Designing a nanobody against a Gemmobacter META domain protein

The target is a META domain-containing protein from Gemmobacter, and the sequence used may be a single domain of it.

Target sequence: MKRPVLATTTVLAATLSLAACQPTSEATPSSEAVAKEWQLVGFSGDSLPPRVTMDLREAGKASGQAPCNRWFGAVEGSLPDFRIGQAGATRMACPDLEAEGAFLTALGQISTAAIEGDKLILTGSDGVRMEFTAKAP

Starting nanobody: QVQLQESGGGLVQPGGSLRLSCAASGSSFIAYMMGWYRQAPGKQRELVAAIISSGISDYADSVKGRFTISRDNAKNTVYLQMNSLKPEDTAVYYCTAQYDRPAKAYWGQGTQVTVSS

Here is the predicted structure of the unmutated complex.
């Protein structure tokens, strides 16, 4: 009585290799996905600067609230390249001016924007990272 | 030493218009930001409008659509066109200029705007 021993050759390489070999453009966030009002919810520095917002609804402009003052600047680059030129803000007296300085400094280091789920992720030099969630309309 | 000279304030009826001007002198550098703040009696000084050297501007919500800021970099001058004025716009309006060299903000002496019904 012969037992058939069928060695099934496992196809090991087909699916993941095809996905890895497909030419993909870098996931570029659409201008529509980015053009919202945003609230800062994550920060690579020592503490989260409070009350920070970013409004990207006007083409070529970023504006919002910093911990003490309003801020605004020119948006430079084509997505995913994203930089904000020197922000205009006054130095009005406020208890959170150190946190405002940390935010504005980090903002000047940003070079890249991405959308991850419902979040806007800004990254740049020296490990700078900011995470924003969309504000309700 | 940077000096700011405001002009164009005055008395105007509700719904009227005024144009404020502010010239900066005393520096060979262009201010990276110029702007207008206002202070009503018993209130803190608040931003009205600001403009950076590239021409990008920002406005307080209370003045959006009514006020227009502009600048002439060759003249080191900032302007505020104020349309559809309301009694709530009554304040002393201060010009400011912020420089990188020196890293300093300068303020004008202010010009009174009165919107009287």

The site lies across target strands carrying Lys61, Phe72 and Gln86, beside a loop bearing Thr90 and Arg91. All structures and outcomes here are computed, and none has been confirmed by experiment. Numbering runs sequentially along each chain, with no antibody scheme. Every change is made to the nanobody's parent sequence, the best so far, and the residues it touches are the target's.

What does S57M/D58I/Q98V do? In the nanobody's CDR2, Ser57 makes a backbone hydrogen bond to Lys61, while Asp58 lies against Phe72 and forms salt bridges with Lys61 and Arg70. Gln98, in CDR3, hydrogen-bonds to the Ala89 backbone. The variant is a far poorer predicted binder, with no reliable pose. Trading three polar side chains for hydrophobic ones may cost too much at once.

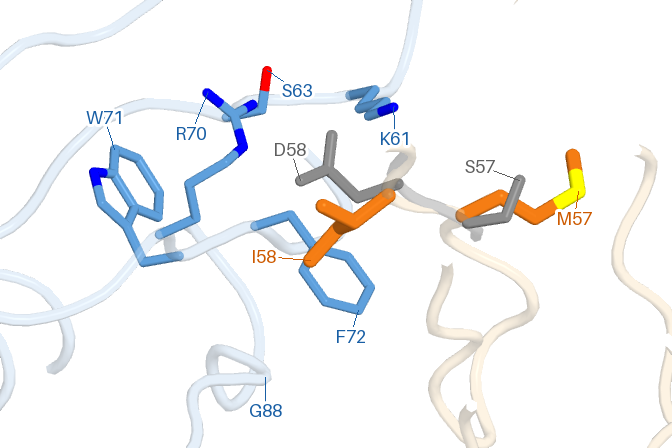
D58I and S57M, overlaid on the parent's pose near target Lys61, Arg70 and Phe72, with old side chains gray, new ones orange and the target blue. The close-ups each come from a single predicted structure, whose polar contacts are dashed; the text goes by what most predictions agree on, which may be fewer bonds.

How about D58G/D100F, which replaces Asp58 along with CDR3's Asp100, a hydrogen-bond partner of Gln86? Predicted affinity is much lower, and the placement is uncertain. Glycine offers neither charge nor packing surface, though either change could be responsible.

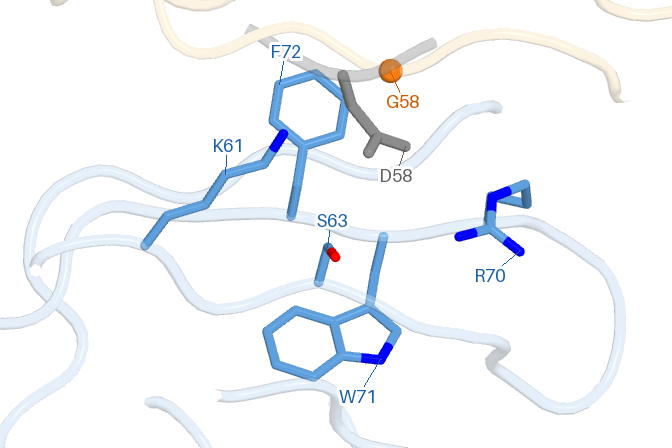
D58G beside target Lys61, Arg70 and Phe72.

And S54N/D58N? Ser54 only grazes Ala74, while Asp58 holds its salt bridges. This ranks far worse, again without a trustworthy pose. Asparagine gives up the charge and adds no packing surface, a plausible cost, but the second change clouds the comparison.

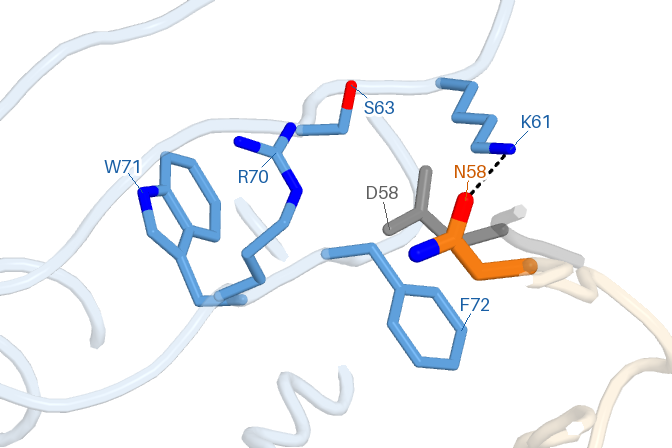
D58N beside target Lys61, Arg70 and Phe72.

What follows from S57A/Q98E, at the residues that hydrogen-bond to Lys61 and Ala89? The variant is a better predicted binder and becomes the parent sequence. Ala57 keeps the backbone bond, which needs no particular side chain. Glu98 forms a salt bridge with Arg91, and the nanobody's Ala105 also settles against that arginine. The charge pair is the likely gain, although the changes are not tested apart.

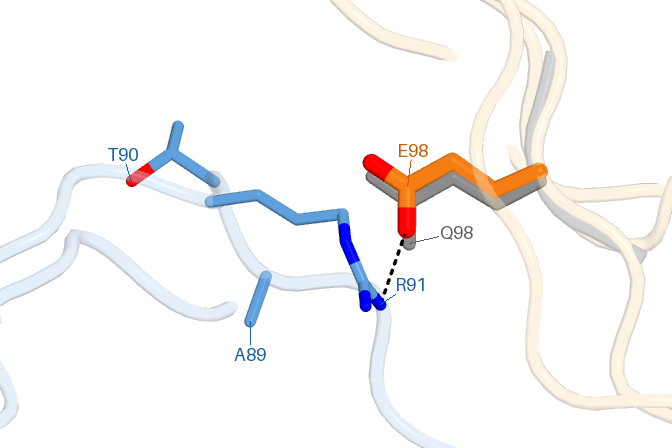
Q98E beside target Ala89, Thr90 and Arg91.

Where does I52Q/I56Y/D100Q lead? In CDR2, Ile52 rests on Phe72 and Ile56 on Lys61 and Ala74, while Asp100 bonds to Gln86. The result is expected to be a much weaker binder and has no dependable pose. A polar amide and a bulky ring may fit poorly where the isoleucines sat.

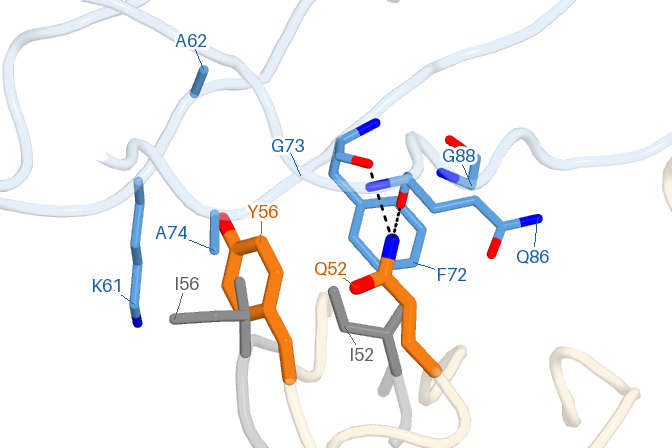
I56Y and I52Q near target Lys61, Phe72 and Ala74.

What happens with M33I/D58F/R101W? Met33, in CDR1, covers Phe72 and Gly88, Asp58 pairs with Lys61 and Arg70, and Arg101, in CDR3, has no stable partner. Predicted affinity is higher, and all three changes enter the parent sequence.

The pose shifts. Ile33 touches Phe72, Gln86 and Ala87, and Phe58 lies over Lys61, Phe72 and Gly73. Trp101 makes a backbone-to-backbone hydrogen bond with Ala87 and reaches Gly101 and Leu104 in a target helix. The nanobody's Ala31 and Ser53 gain backbone bonds to Gln86, while its Ile52 slips off Phe72. Broader hydrophobic packing apparently outweighs the lost salt bridges, though the credit cannot be divided here.

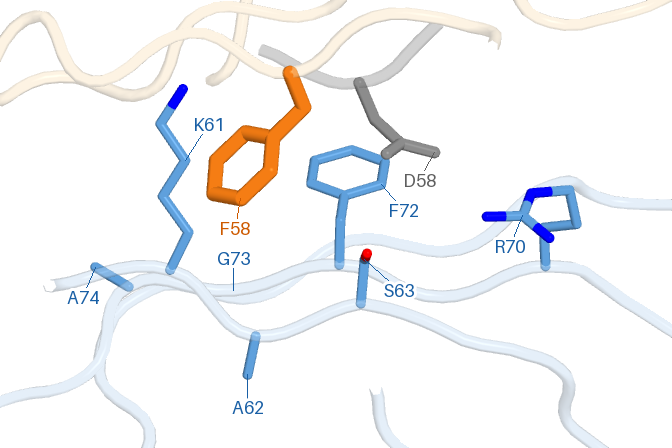
D58F among target Lys61, Arg70, Phe72 and Gly73.

What of I33V/F58Y/P102A? Ile33 and Phe58 both contact Phe72, and Pro102 brushes Arg91. The design ranks far worse. Val33 retains only Gln86, Tyr58 only Phe72, and the nanobody's framework residues Tyr37 and Leu47 lose contacts with Thr90 and Phe72, respectively. Thinner packing is a likely cause.

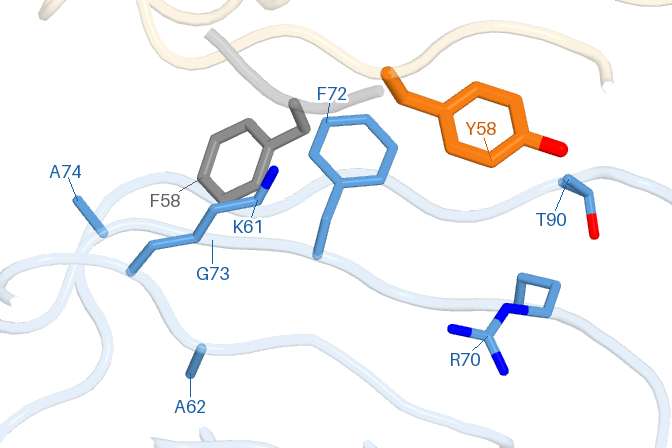
F58Y near target Lys61, Phe72 and Gly73.

How does F58Y/D100G compare? Phe58 covers Lys61, Phe72 and Gly73, and Asp100 now only skims Gln86, Ala87 and Arg91. It is a much poorer predicted binder. Yet Tyr58 keeps the packing and adds hydrogen bonds to the Gly73 and Ala74 backbone, and although Ile33 loses Ala87, the contacts hardly explain the drop. Glycine might loosen CDR3, or the hydroxyl might be costly to bury.

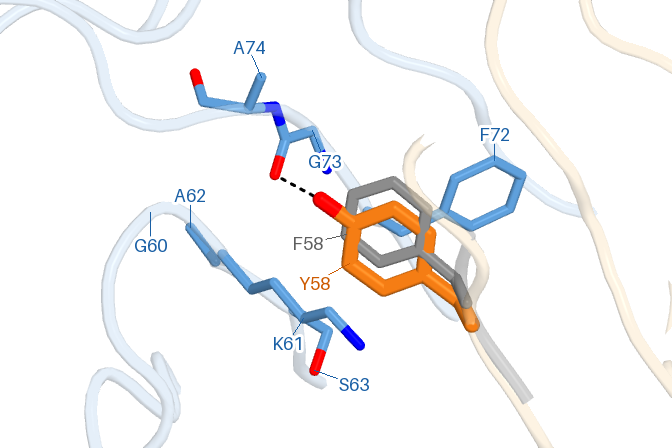
F58Y near target Ser63, Phe72, Gly73 and Ala74.

Does S53T matter, given that Ser53 bonds to Gln86 through both backbone and side chain? Predicted affinity is essentially unchanged, and the parent sequence stays. Thr53 preserves both bonds, and its extra contact with Gln86 seems to add little.

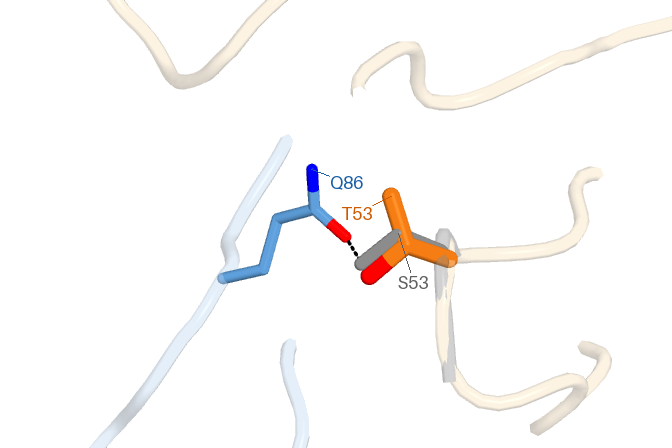
S53T beside target Gln86.

What does I56R do where Ile56 leans on Lys61? This single change ranks far worse and leaves no credible pose. Placing a positive charge beside the target's lysine probably causes repulsion.

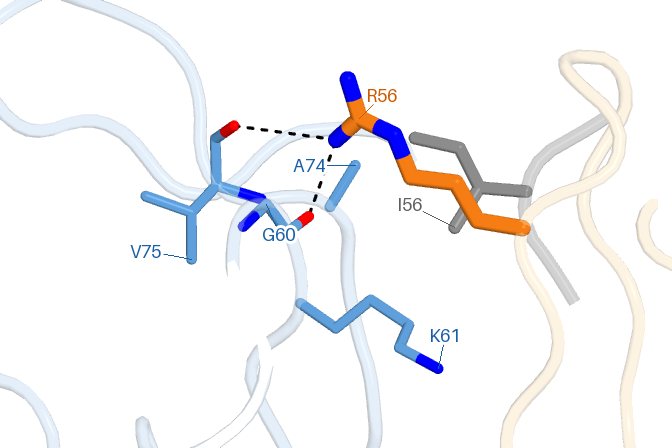
I56R near target Lys61 and Ala74.

Next, what about F58D/D100P/A103G? Phe58 spans Lys61, Phe72 and Gly73, Asp100 lightly touches Gln86, and Ala103 makes a backbone bond to Arg91. The variant is expected to be a weaker binder. Asp58 recovers its salt bridges, Pro100 meets Gln86 and Gly103 keeps its bond. However, the nanobody's Leu47 leaves Phe72 and its Tyr99 loses a backbone bond to Gln86, losses that may outweigh the gains.

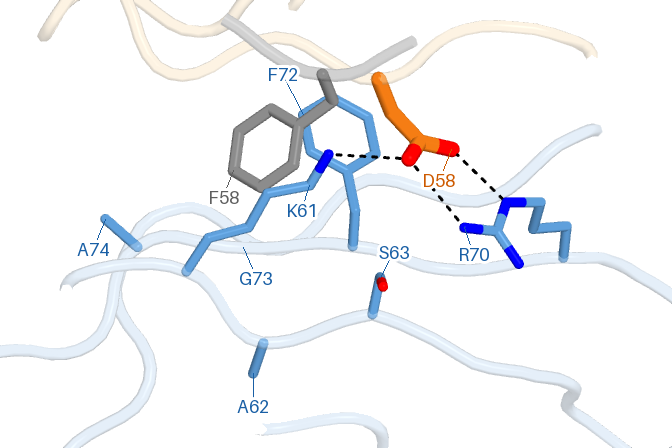
F58D near target Lys61, Arg70 and Phe72.

What difference does I52L make, with Ile52 now only just reaching Phe72, Ala74 and Gln86? The design ranks better and takes over as the parent sequence. Leu52 fits against all three plus Gly73, and the nanobody's Phe58 adds Ser63. The two isomers are similarly hydrophobic, so shape is the likely reason: leucine branches farther from the backbone and seems to fill the gap.

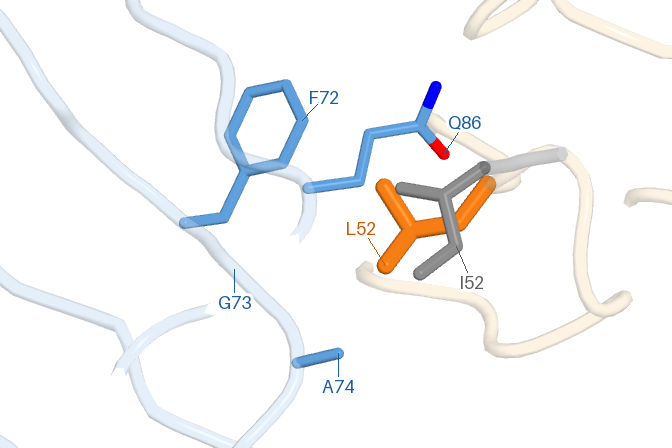
I52L among target Phe72, Gly73, Ala74 and Gln86.

How does I33M/A103V fare? Ile33 sits on Phe72, Gln86 and Ala87, and Ala103 bonds to Arg91. Predicted affinity is much lower. Met33 touches Phe72 and Gly88 but misses Gln86 and Ala87, while Val103 keeps the backbone bond. Methionine may suit this pose less well, although valine could contribute.

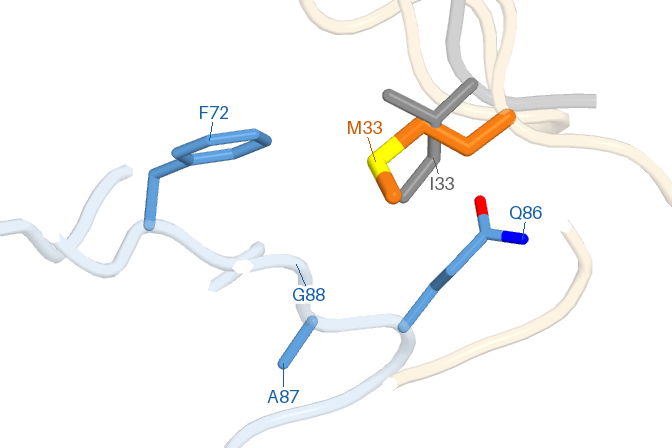
I33M near target Phe72, Gln86, Ala87 and Gly88.

What comes of I33N/A50S/A103D, where Ile33 and CDR2's Ala50 both touch Phe72 and Ala103 bonds to Arg91? This is a far poorer predicted binder. Ser50 and Asp103 maintain those contacts, but Asn33 swaps its packing for a hydrogen bond to the Gln86 backbone, and the nanobody's Ala31 loses its own bond to Gln86. The surface around Phe72 probably prefers nonpolar neighbors.

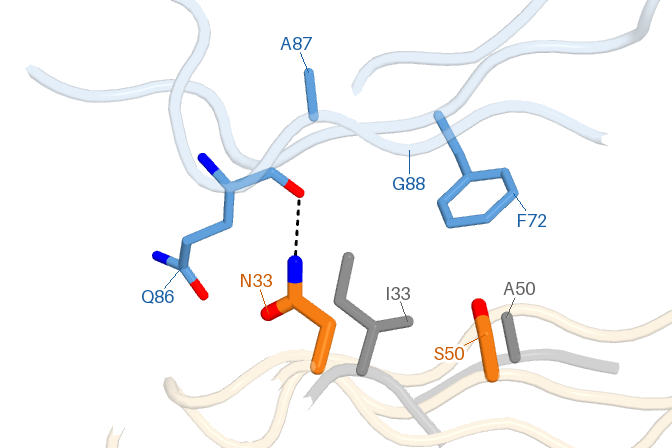
I33N and A50S near target Phe72 and Gln86.

What does F58D do alone, replacing the ring that covers Lys61, Ser63, Phe72 and Gly73? The variant is expected to be a much weaker binder. Both salt bridges return, but Ser63 and Gly73 are uncovered, the nanobody's Ile33 loses Phe72 and Ala87, and its Tyr37 loses Thr90. In this parent sequence, the ring appears to support packing well beyond its own position.

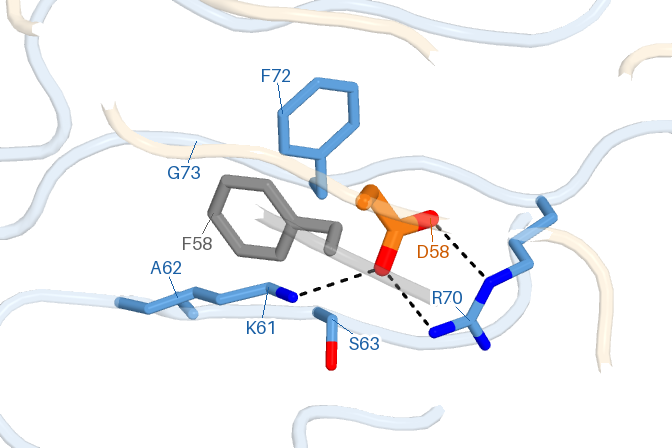
F58D near target Lys61, Ser63, Arg70 and Phe72.

And I33Q/L52T/A103N? Ile33 and Leu52 share Phe72 and Gln86, and Ala103 bonds to Arg91. The combination ranks far worse. Asn103 keeps its bond and Gln33 bonds to the Gln86 backbone, but Thr52 has no lasting contact and the nanobody's Ser53 loses its backbone bond. Neither Gln33 nor Thr52 covers Phe72, which probably matters.

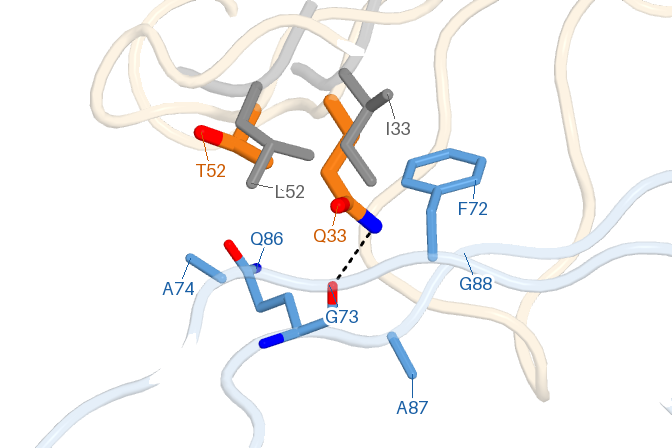
I33Q and L52T near target Phe72 and Gln86.

What is the effect of A31I/L52I/S53L? Ala31 and Ser53 hydrogen-bond to Gln86, while Leu52 spans Phe72, Gly73, Ala74 and Gln86. Predicted affinity is far lower. Ile31 loses contact, Leu53 merely grazes Gln86, and Ile52 keeps only Gln86. Larger side chains may displace the bonds around that glutamine, on top of giving up leucine's fit at 52.

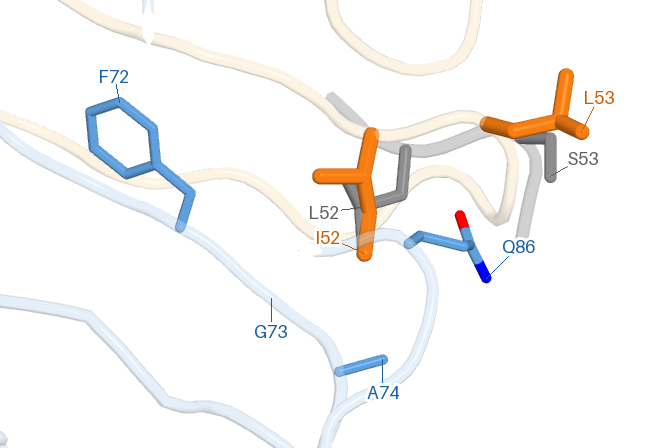
L52I and S53L near target Phe72, Ala74 and Gln86.

How about I33M/A57T/W101F? Ile33 touches Phe72, Gln86 and Ala87, Ala57 bonds to Lys61, and Trp101 bonds to Ala87 while reaching the helix. The result is a much poorer predicted binder. The backbone bonds survive and Met33 adds Gly88, but Phe101 misses the target's Gly101, and the nanobody's Leu52 and Phe58 lose Phe72 and Ser63, respectively. Small losses of fit may add up, though no single culprit is clear.

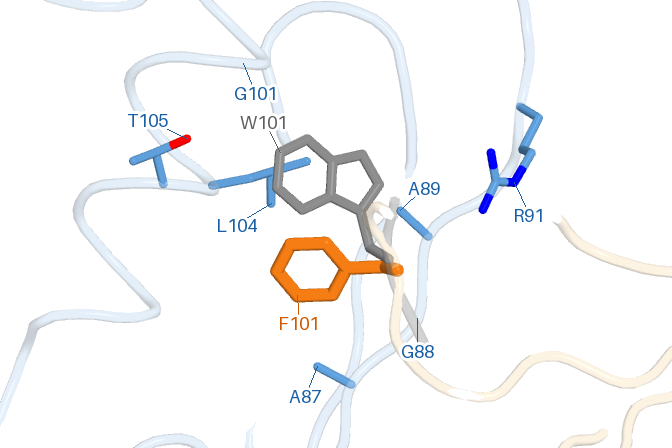
W101F near target Ala87, Gly101 and Leu104.

The best design carries M33I/I52L/S57A/D58F/Q98E/R101W. It ranks far better than the start, and its modelled interface is confident.

Final nanobody: QVQLQESGGGLVQPGGSLRLSCAASGSSFIAYIMGWYRQAPGKQRELVAAILSSGIAFYADSVKGRFTISRDNAKNTVYLQMNSLKPEDTAVYYCTAEYDWPAKAYWGQGTQVTVSS

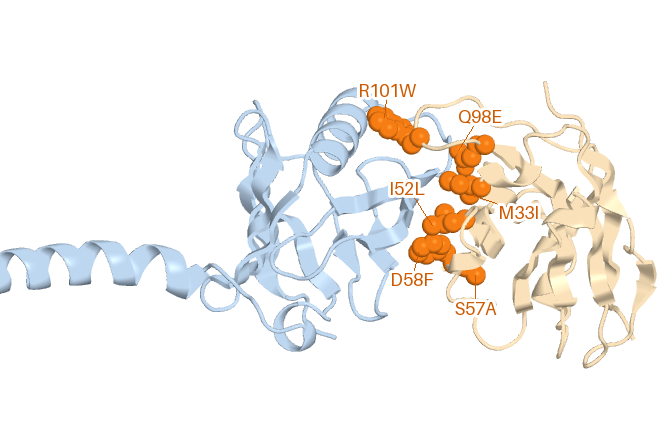
The final complex, with the target pale blue, the nanobody pale orange and the side chains that differ from the start as orange spheres.

So what does this target want? The predictions favor a close hydrophobic cover over its Phe72, built from the nanobody's Ile33, Leu47, Ala50, Leu52 and Phe58, with single-change evidence for leucine at 52 and phenylalanine at 58. They also favor hydrogen bonds to the target's Gln86 from nanobody positions 31, 53 and 99, with serine or threonine at 53. Glu98 facing the target's Arg91 and Trp101 reaching its helix complete the interface, though each arrives with other changes. Nanobody positions 57 and 103 bond through the backbone, and both hold alanine in the best design.

The predictions argue against arginine at 56 beside the target's Lys61, and against trading the ring at 58 for salt bridges. Less certainly, they disfavor polar side chains at 33 and 52, tyrosine at 58, and bulky residues at 31 and 53.